The starting design is an antibody Fv set against a largely helical patch of an SCP2 domain-containing protein from Actinomycetota. Every structure and every verdict on binding here comes from computation, with no experiment behind it. Residues are numbered sequentially along each chain, not by an antibody convention.

Target: MNDTRTIQFRVVMAKNDERVDGPDDADTVATIAKADAAMDPTVAFMRGKLKITGPTGPLFDALSSGRAAEVIARLLAG

Starting design: VH: EVQLVESGGGLVQPGGSLRLSCAASGFTFSALESHWVRQAPGKGLEWVASIIIIFNKMYYADSVKGRFTISADTSKNTAYLQMNSLRAEDTAVYYCARTYGDKEVVFTFKYWGQGTLVTVSS VL: DIQMTQSPSSLSASVGDRVTITCRASQSIDNDLAWYQQKPGKAPKLLIYSASSLQSGVPSRFSGSRSGTDFTLTISSLQPEDFATYYCQQTYTAPLTFGQGTKVEIK

The two are predicted to dock like this:
Amino acid sequence: MNDTRTIQFRVVMAKNDERVDGPDDADTVATIAKADAAMDPTVAFMRGKLKITGPTGPLFDALSSGRAAEVIARLLAG
Amino acid sequence: EVQLVESGGGLVQPGGSLRLSCAASGFTFSALESHWVRQAPGKGLEWVASIIIIFNKMYYADSVKGRFTISADTSKNTAYLQMNSLRAEDTAVYYCARTYGDKEVVFTFKYWGQGTLVTVSS
Amino acid sequence: DIQMTQSPSSLSASVGDRVTITCRASQSIDNDLAWYQQKPGKAPKLLIYSASSLQSGVPSRFSGSRSGTDFTLTISSLQPEDFATYYCQQTYTAPLTFGQGTKVEIK
């Protein structure tokens, strides 16, 4: 199945300081704190550290493909 | 009642191959993690491989990367370990382990099979 | 890789004794530590998960605690059936690693 739904990633660096990748009107928004952002994103999700709003499909695709790891690492690095 | 049953162990020459199976029963199809842990005779426990089934995400110990492949068939509720290019140091009892669902037990080996012996010898 | 240093490697104790086994992680692993019991010829059995949570069906004489990167398994009153080898395992990240084990012998 081709999933045309979109995803935004957020890394919360500090209070009122988030680094963001993806459209602001994304179907799914995935958020992780800076302290957890170096963790394997699949593990972070299973532990409840990578949190989402919206449908799960876009996140699961991004975890499976490795894109979630690439985006979160880029955001963490700045 | 959850049961895990390993099979496929045996005697094999160095360089040979074996495929281990771990058939699971007694729980729902939502088991998230399947693992292989081995124990050489008289030695401690060594983690070998893990799969997070719903993401098809695999992890391997350095000692087996490139030689072993973990997989799962959810329709049969069975996990596999394909072992190629076997070496004498791979001789061990191989246990399968599974856990599911709970964030507090991620990577924790809650259910164990009885083990299957793999002997790699000339 | 995270090394788990377990001590002692073996100990002897009498029925009724309080037994303490320690495991130190080479880096912070939060509470992501499990303890297992293994009897000869048997698969390991989960005792403690998340450093201090008792697995269902495990007797209450077993407990786990953490101080920083030091983790402790305590058997409050050793019973004859507690003769076994005990392993800690960090559950924090792959590669998953075990301590080398502690053999508990009953005098």
């Amino acid at each position: 199945m081709n999933d045309t739904r979109t995803i935004q990633f957020r890394v919360v660096m500090a209070k009122n300081d988030e680094r963001v990748d993806g459209p602001d009107d994304a179907d799914t928004v995935a958020t992780i704190a800076k302290a957890d952002a170096a963790m394997d994103p699949t593990v972070a999700f299973m532990r409840g550290k990578l949190k989402i709003t919206g449908p799960t499909g876009p996140l699961f695709d991004a975890l499976s493909s490795g894109r979630a790891a690439e985006v979160i690492a880029r955001l963490l690095a700045g | 009642e959850v049961q895990l049953v390993e099979s496929g162990g045996g005697l094999v020459q160095p360089g040979g191959s074996l495929r281990l199976s771990c058939a699971a029963s007694g729980f729902t199809f939502s088991a998230l993690e399947s693992h292989w842990v081995r124990q050489a005779p008289g030695k401690g426990l060594e983690w070998v491989a893990s799969i997070i089934i719903i993401f098809n995400k695999m992890y391997y110990a350095d000692s087996v990367k490139g030689r072993f492949t973990i997989s799962a068939d959810t329709s049969k509720n069975t996990a596999y370990l394909q072992m190629n290019s076997l070496r004498a140091e791979d001789t061990a009892v191989y246990y399968c382990a599974r856990t599911y669902g709970d964030k507090e037990v991620v990577f924790t080996f809650k259910y164990w099979g009885q083990g299957t012996l793999v002997t790699v010898s000339s | 890789d995270i090394q788990m240093t377990q001590s002692p490697s073996s100990l002897s104790a009498s029925v009724g004794d309080r037994v303490t086994i320690t495991c130190r992680a080479s880096q912070s692993i939060d509470n992501d530590l499990a303890w297992y019991q293994q009897k000869p010829g048997k698969a390991p059995k989960l005792l403690i998960y998340s450093a201090s949570s008792l697995q269902s069906g495990v007797p209450s004489r077993f407990s786990g605690s953490r101080s920083g990167t030091d983790f402790t398994l305590t058997i409050s009153s050793l019973q004859p059936e507690d003769f076994a080898t005990y392993y800690c395992q960090q559950t924090y990240t792959a590669p998953l690693t075990f301590g080398q084990g502690t053999k508990v012998e009953i005098k």

Heavy-chain CDR-H2 covers the hydrophobic part of the site. Its Phe55 lies against target Thr42, Phe45, Phe60 and Leu63, while its Tyr59 hydrogen-bonds to target Asp40. Heavy-chain Glu33, Ile52 and Val106 gather around target Met46, and heavy-chain Phe107 rests on target Val43. The two chains meet at target Arg47: heavy-chain Lys103 and Val106 lean on it, light-chain Asp32 forms a salt bridge with it, and the backbones of light-chain Thr91 and Tyr92 hydrogen-bond to it.

## Step 1: Heavy-chain 52, 55 and 106

Three heavy-chain mutations arrive together: leucine in place of Ile52, isoleucine in place of Phe55, and isoleucine in place of Val106. Ile52 touches target Met46, Val106 spans target Met46 and Arg47, and Phe55 sits on the hydrophobic patch with a backbone hydrogen bond to target Ser64. The combination is predicted to improve binding and becomes the working design.

Ile55 keeps the ring's packing partners and adds target Met46, though it loses the Ser64 bond. Leu52 only grazes the target, Ile106 keeps the same neighbours, and heavy-chain Glu33 leaves Met46. Heavy-chain Ile54 now reaches target Phe60, while heavy-chain Lys57 meets target Thr42 and hydrogen-bonds to the backbone of target Leu63. A smaller residue at 55 may let the whole loop settle, but this step cannot apportion the credit.

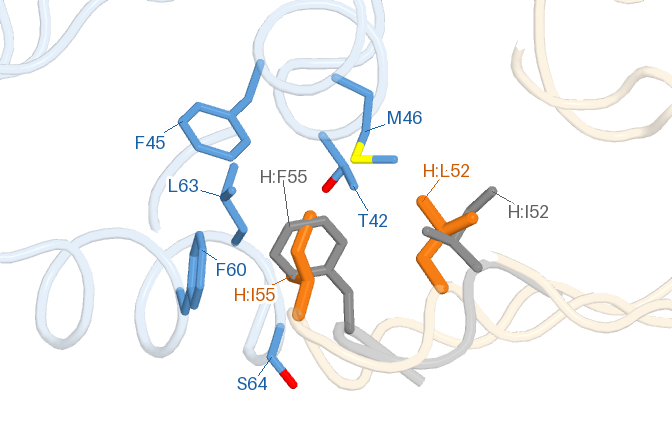
Heavy-chain isoleucine in place of Phe55 and leucine in place of Ile52 near target Phe45, Met46 and Phe60, with old side chains gray, new ones orange and target residues blue. These views use one predicted model apiece and draw its polar contacts as dashes; the text follows the consensus of the predictions, so the two can differ.

## Step 2: Heavy-chain 103

Arginine goes in place of heavy-chain Lys103, which in the working design just brushes target Met46. Predicted binding is greatly reduced, so lysine stays.

The arginine lies against Met46 and hydrogen-bonds to its backbone, but light-chain Tyr92 loses its backbone bond to target Arg47. The bulkier guanidinium may win its contacts by disturbing the arrangement around Arg47.

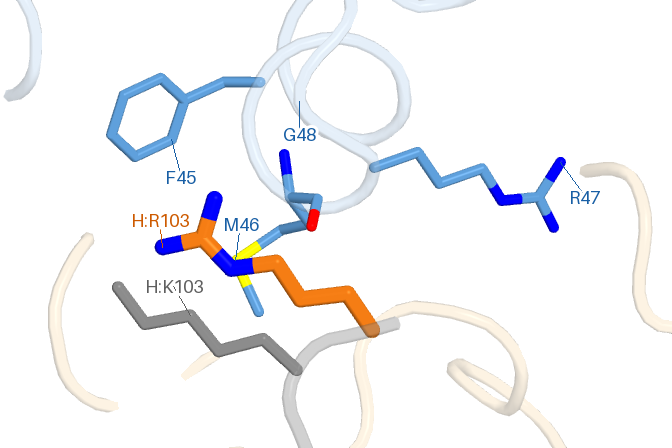
Arginine in place of heavy-chain Lys103, beside target Met46 and Arg47.

## Step 3: Heavy-chain 55

Phenylalanine returns in place of heavy-chain Ile55, which contacts target Thr42, Phe45, Met46, Phe60 and Leu63. This variant comes out far behind in the prediction and is dropped.

It cannot be placed reliably on the target, so there are no new contacts to read. The single reversion does show that isoleucine matters here, at least alongside heavy-chain Leu52 and Ile106.

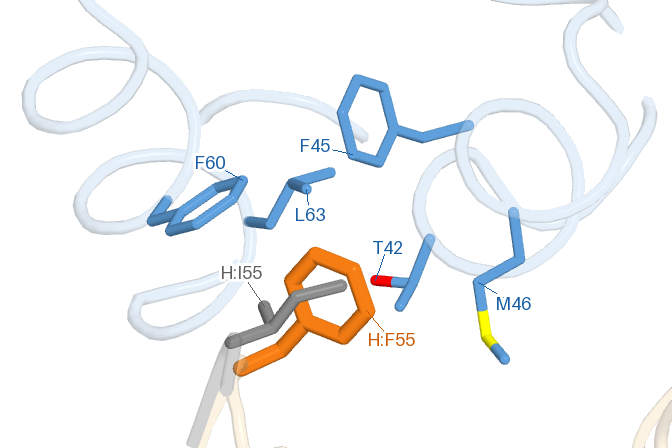
Phenylalanine in place of heavy-chain Ile55, with target Phe45, Phe60 and Leu63.

## Step 4: Heavy-chain 59

The mutation is lysine in place of heavy-chain Tyr59, which both rests on target Asp40 and hydrogen-bonds to it. The result is expected to be a much weaker binder, and tyrosine is kept.

No dependable binding geometry emerges. Lysine could in principle pair with the aspartate, but a flexible chain is probably a poor substitute for a ring that supplies packing and holds its hydroxyl in position.

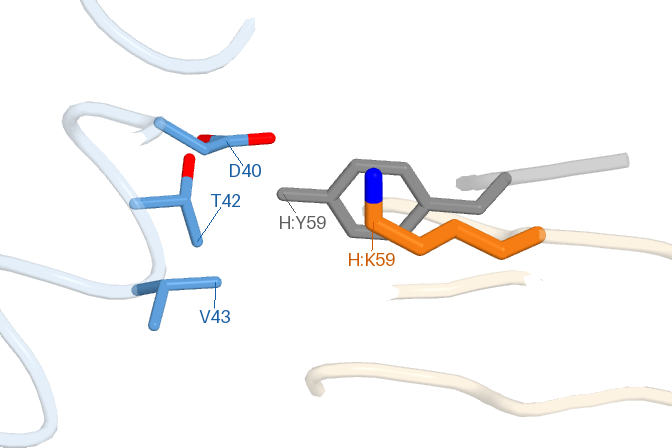
Lysine in place of heavy-chain Tyr59, near target Asp40, Thr42 and Val43.

## Step 5: Heavy-chain 106

Here aspartate stands in place of heavy-chain Ile106, which lies across target Met46 and Arg47. The mutation is predicted to impair binding severely and is discarded.

The modelled complex is too uncertain to interpret. Although an arginine is close, the position likely needs nonpolar surface, and burying a carboxylate against methionine would carry a high desolvation cost.

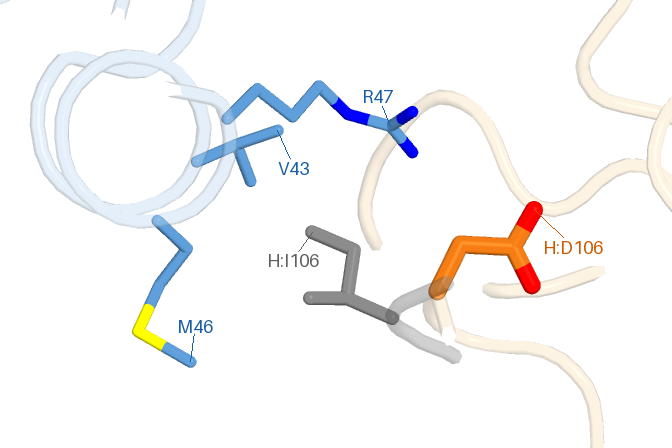
Aspartate in place of heavy-chain Ile106, laid onto the earlier design's pose beside target Val43, Met46 and Arg47.

## Step 6: Heavy-chain 52, 55 and 57

The heavy chain takes isoleucine in place of Leu52, phenylalanine in place of Ile55, and arginine in place of Lys57. Leu52 skims target Thr42 and Met46, Ile55 occupies the hydrophobic patch, and Lys57 touches Thr42 and bonds to the target's Leu63 backbone. Together they are predicted to be harmful, and none is carried forward.

Ile52 meets Met46, Phe55 keeps the patch contacts, and Arg57 trades the Leu63 bond for a salt bridge with target Asp40. Heavy-chain Ile54 comes off target Phe60, and light-chain Tyr92 off target Met39. The setback is smaller than with Phe55 alone, suggesting that the ring's cost depends on its neighbours.

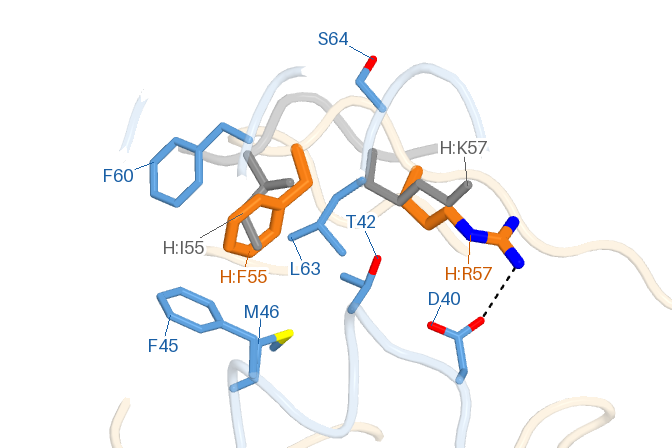
Heavy-chain phenylalanine in place of Ile55 and arginine in place of Lys57, with target Asp40, Thr42 and Phe60.

## Step 7: Light-chain 92

Methionine is tried in place of light-chain Tyr92, which leans on target Met39 and offers its backbone to target Arg47. Predicted binding is sharply reduced, leaving the working design as it is.

The variant has no trustworthy placement. Methionine has the same backbone atoms, so perhaps the ring helps hold CDR-L3 in the shape that presents them to Arg47.

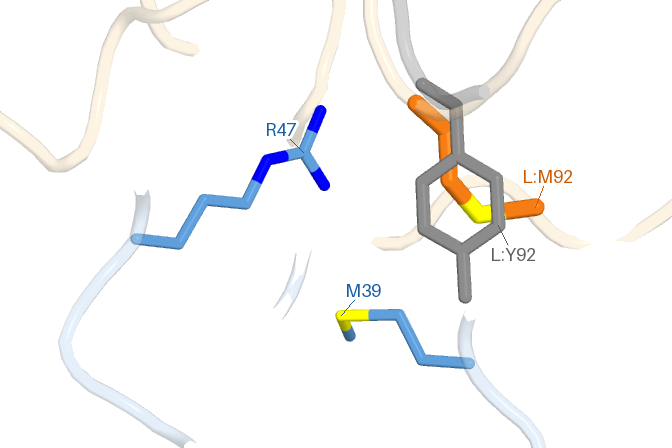
Methionine in place of light-chain Tyr92, with target Met39 and Arg47.

## Step 8: Heavy-chain 55

This step puts threonine in place of heavy-chain Ile55, amid target Phe45, Met46, Phe60 and Leu63. It is predicted to be very harmful and is not kept.

How it would sit is unresolved. Threonine shares isoleucine's beta branch but is shorter and polar, so it probably underfills the patch and brings a hydroxyl into greasy surroundings.

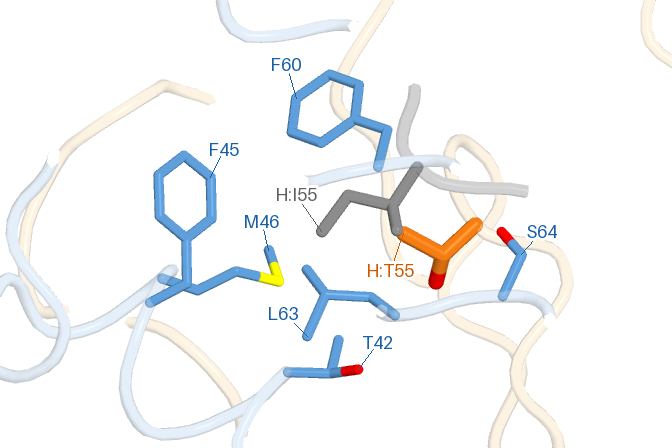
Threonine in place of heavy-chain Ile55, near target Thr42, Phe45 and Leu63.

## Step 9: Heavy-chain 55

Next comes leucine in place of heavy-chain Ile55, on that same hydrophobic patch. The variant is expected to be a far weaker binder, so isoleucine remains.

Again the prediction settles on no reliable complex. The two residues are isomers of similar hydrophobicity, which points to shape: moving the branch one carbon outward may spoil the fit or the loop conformation.

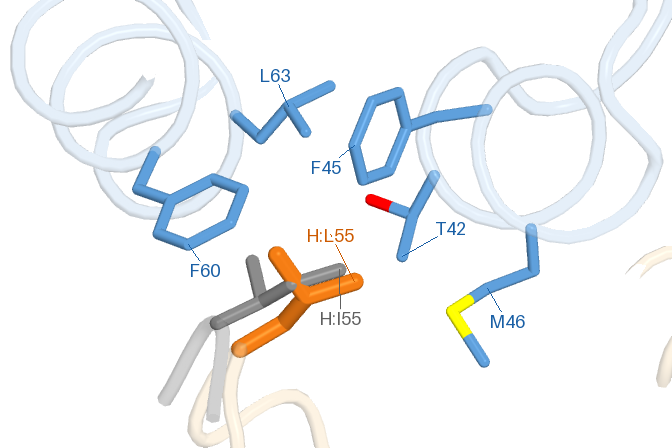
Leucine in place of heavy-chain Ile55, near target Phe45, Met46 and Phe60.

## Step 10: Heavy-chain 55

Tyrosine goes in place of heavy-chain Ile55, whose contacts run from target Thr42 across to Leu63. It comes out well behind in the prediction and is set aside.

The ring reaches target Thr42, Phe45, Met46 and Phe60 but misses Leu63. Heavy-chain Ile54 loses Phe60, and heavy-chain Lys57 loses its bond to the Leu63 backbone. The larger side chain seems to prop its neighbours away from the surface.

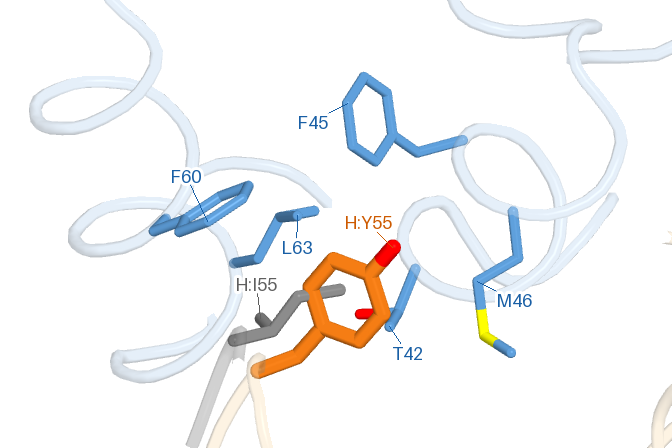
Tyrosine in place of heavy-chain Ile55, with target Phe45, Phe60 and Leu63.

## Step 11: Heavy-chain 55 and 56, light-chain 92

This variant has methionine in place of heavy-chain Ile55, histidine in place of heavy-chain Asn56, and phenylalanine in place of light-chain Tyr92. Ile55 covers the patch, Asn56 makes a backbone hydrogen bond to target Ser64, and Tyr92 engages target Met39 and Arg47. The set is predicted to impair binding greatly and is rejected.

Met55 falls short of target Leu63, His56 hardly reaches Ser64, and Phe92 keeps the Arg47 bond but leaves Met39. Heavy-chain Lys57 also loses its Leu63 bond, though heavy-chain Glu33 regains target Met46. Loosening along the Leu63 and Ser64 edge is a plausible cause, but no single mutation can be blamed.

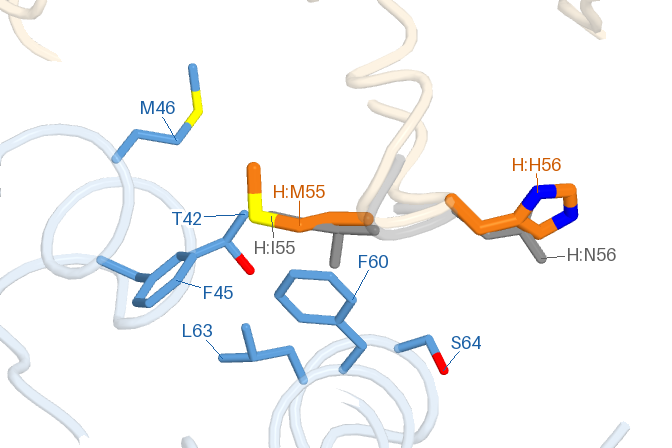
Heavy-chain methionine in place of Ile55 and histidine in place of Asn56, with target Phe60, Leu63 and Ser64.

## Step 12: Light-chain 32

The mutation is tyrosine in place of light-chain Asp32, which touches target Arg47 and forms a salt bridge with it. Predicted binding is improved, and this becomes the working design.

Tyr32 lies against Arg47 with no salt bridge, and light-chain Tyr92 loses contact with target Met39. An exposed ion pair often yields little because water competes for both partners. A broad aromatic face may serve the arginine better, possibly through a cation–pi interaction.

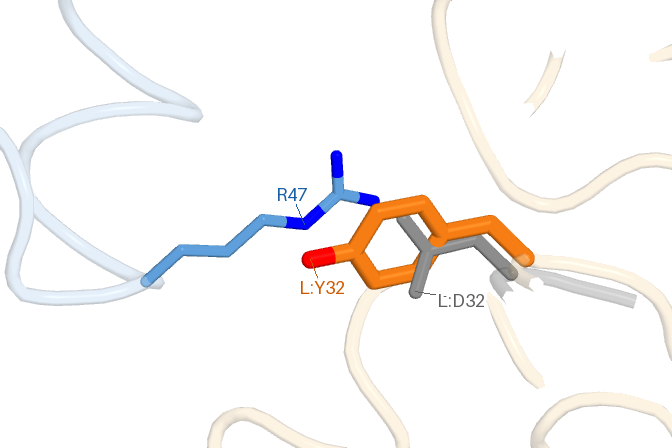
Tyrosine in place of light-chain Asp32, beside target Arg47.

## Step 13: Light-chain 93

Asparagine is put in place of light-chain Thr93, which has only a glancing contact with target Asp40. The variant comes out behind in the prediction, so threonine stays.

Asn93 hydrogen-bonds to the backbones of target Ala38 and Asp40 and rests on target Met39. Further contacts appear around target Met39, Met46 and Arg47, while heavy-chain Ile54 loses target Phe60. That loss may matter, but on balance the contacts do not explain the result.

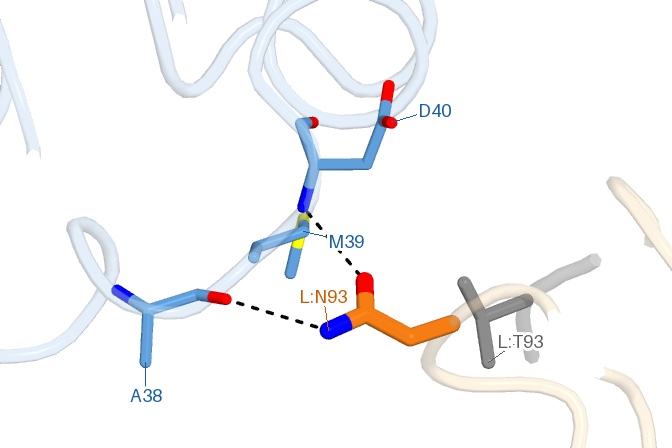
Asparagine in place of light-chain Thr93, with target Ala38, Met39 and Asp40.

## Step 14: Heavy-chain 106

Valine, the starting residue, goes in place of heavy-chain Ile106, which sits on target Met46 and Arg47. The reversion is predicted to be helpful and joins the working design.

Val106 has the same partners, so the contacts give no clear reason; the extra carbon may have crowded the site. In hindsight, Ile106 was probably not the source of the gain in step 1.

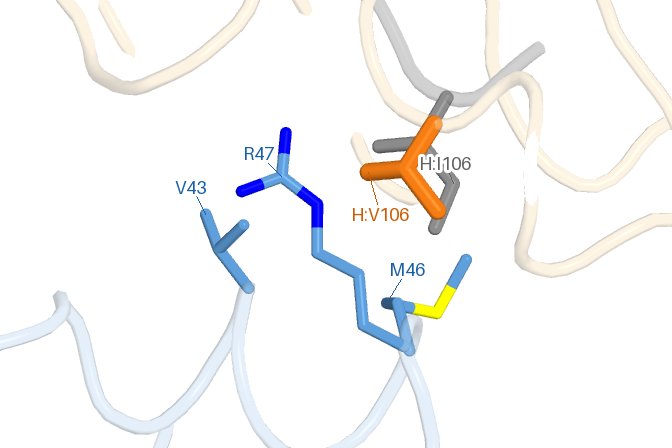
Valine in place of heavy-chain Ile106, near target Val43, Met46 and Arg47.

## Step 15: Light-chain 32

Glutamate is tried in place of light-chain Tyr32, which now contacts target Met39 as well as Arg47. This is expected to be a much weaker binder, and tyrosine is retained.

Glu32 restores a salt bridge with Arg47 but gives up Met39. With both acidic residues trailing tyrosine, ring packing appears to be worth more here than charge pairing.

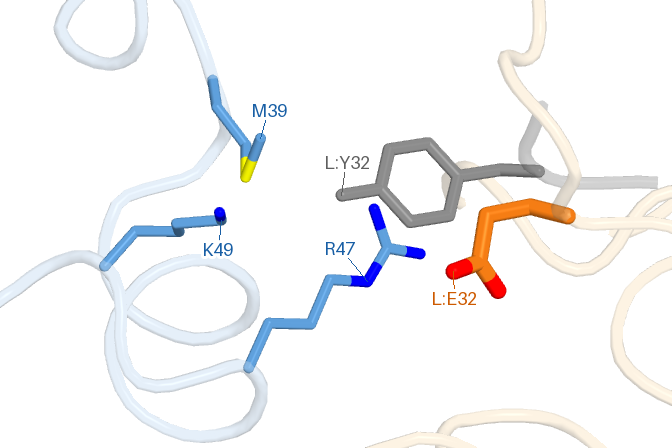
Glutamate in place of light-chain Tyr32, with target Met39, Arg47 and Lys49.

## Step 16: Heavy-chain 32

In CDR-H1, phenylalanine goes in place of heavy-chain Leu32, which touches target Met46 in the working design. Predicted binding is essentially unchanged, and leucine stays.

The ring makes no consistent contact with the target. Losing the Met46 contact at so little cost suggests that it is peripheral.

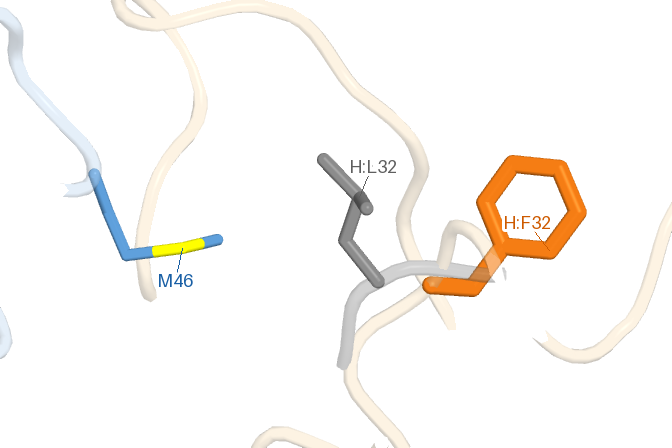
Phenylalanine in place of heavy-chain Leu32, near target Met46.

## Step 17: Heavy-chain 32

Methionine is placed at the same spot beside target Met46, in place of heavy-chain Leu32. It is predicted to be harmless but brings no gain, so it is not adopted.

It too finds no lasting hold on the target. Heavy-chain Ile55 and Val106 presumably cover Met46 well enough without it.

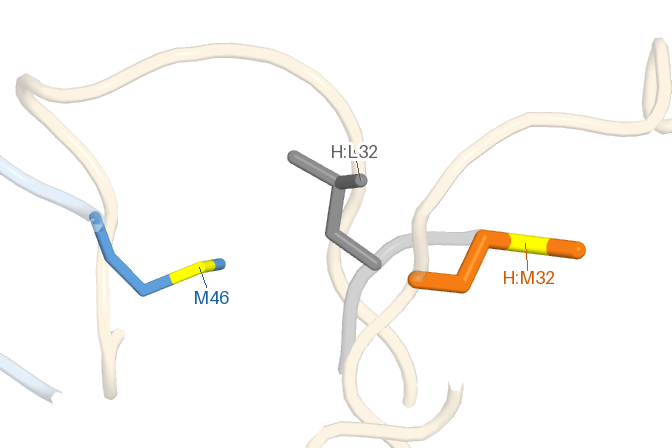
Methionine in place of heavy-chain Leu32, near target Met46.

## The resulting design

The best design is the working design from step 14. It differs from the start by leucine in place of heavy-chain Ile52, isoleucine in place of heavy-chain Phe55, and tyrosine in place of light-chain Asp32. It is expected to be a far stronger binder than the starting design, and its interface is modelled with confidence.

Final design: VH: EVQLVESGGGLVQPGGSLRLSCAASGFTFSALESHWVRQAPGKGLEWVASILIIINKMYYADSVKGRFTISADTSKNTAYLQMNSLRAEDTAVYYCARTYGDKEVVFTFKYWGQGTLVTVSS VL: DIQMTQSPSSLSASVGDRVTITCRASQSIDNYLAWYQQKPGKAPKLLIYSASSLQSGVPSRFSGSRSGTDFTLTISSLQPEDFATYYCQQTYTAPLTFGQGTKVEIK

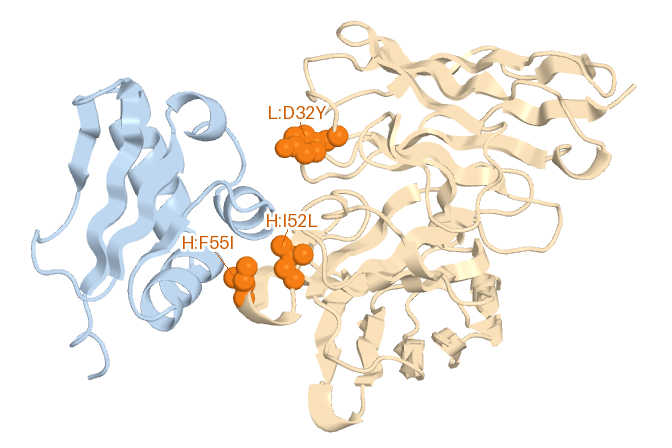
The whole final complex, with the target pale blue, the binder pale orange, and side chains that differ from the start as orange spheres.

## What this target wants

The predictions favor a close fit at two neighbouring sites. One is the patch formed by target Thr42, Phe45, Met46, Phe60 and Leu63. It prefers a compact, beta-branched hydrophobic residue, isoleucine, at heavy-chain 55, flanked by heavy-chain Ile54 on Phe60 and Lys57 on Thr42. Aromatic rings, threonine and even leucine fare much worse as single replacements.

The other is target Arg47, where the predictions favor an aromatic ring at light-chain 32, a small hydrophobic residue at heavy-chain 106, and backbone hydrogen bonds from light-chain Thr91 and Tyr92. Acidic residues at light-chain 32 or heavy-chain 106 are best avoided despite the nearby positive charge, as are arginine at heavy-chain 103 and methionine at light-chain 92.

Around these sites, the favored design keeps heavy-chain Tyr59 on target Asp40 and heavy-chain Phe107, which was never varied, on target Val43. Heavy-chain 32 tolerates the other hydrophobic residues tried. Added hydrogen bonds and salt bridges do not in themselves improve predicted binding here; the modelled interface responds more to side chains whose shape fits and leaves their neighbours seated.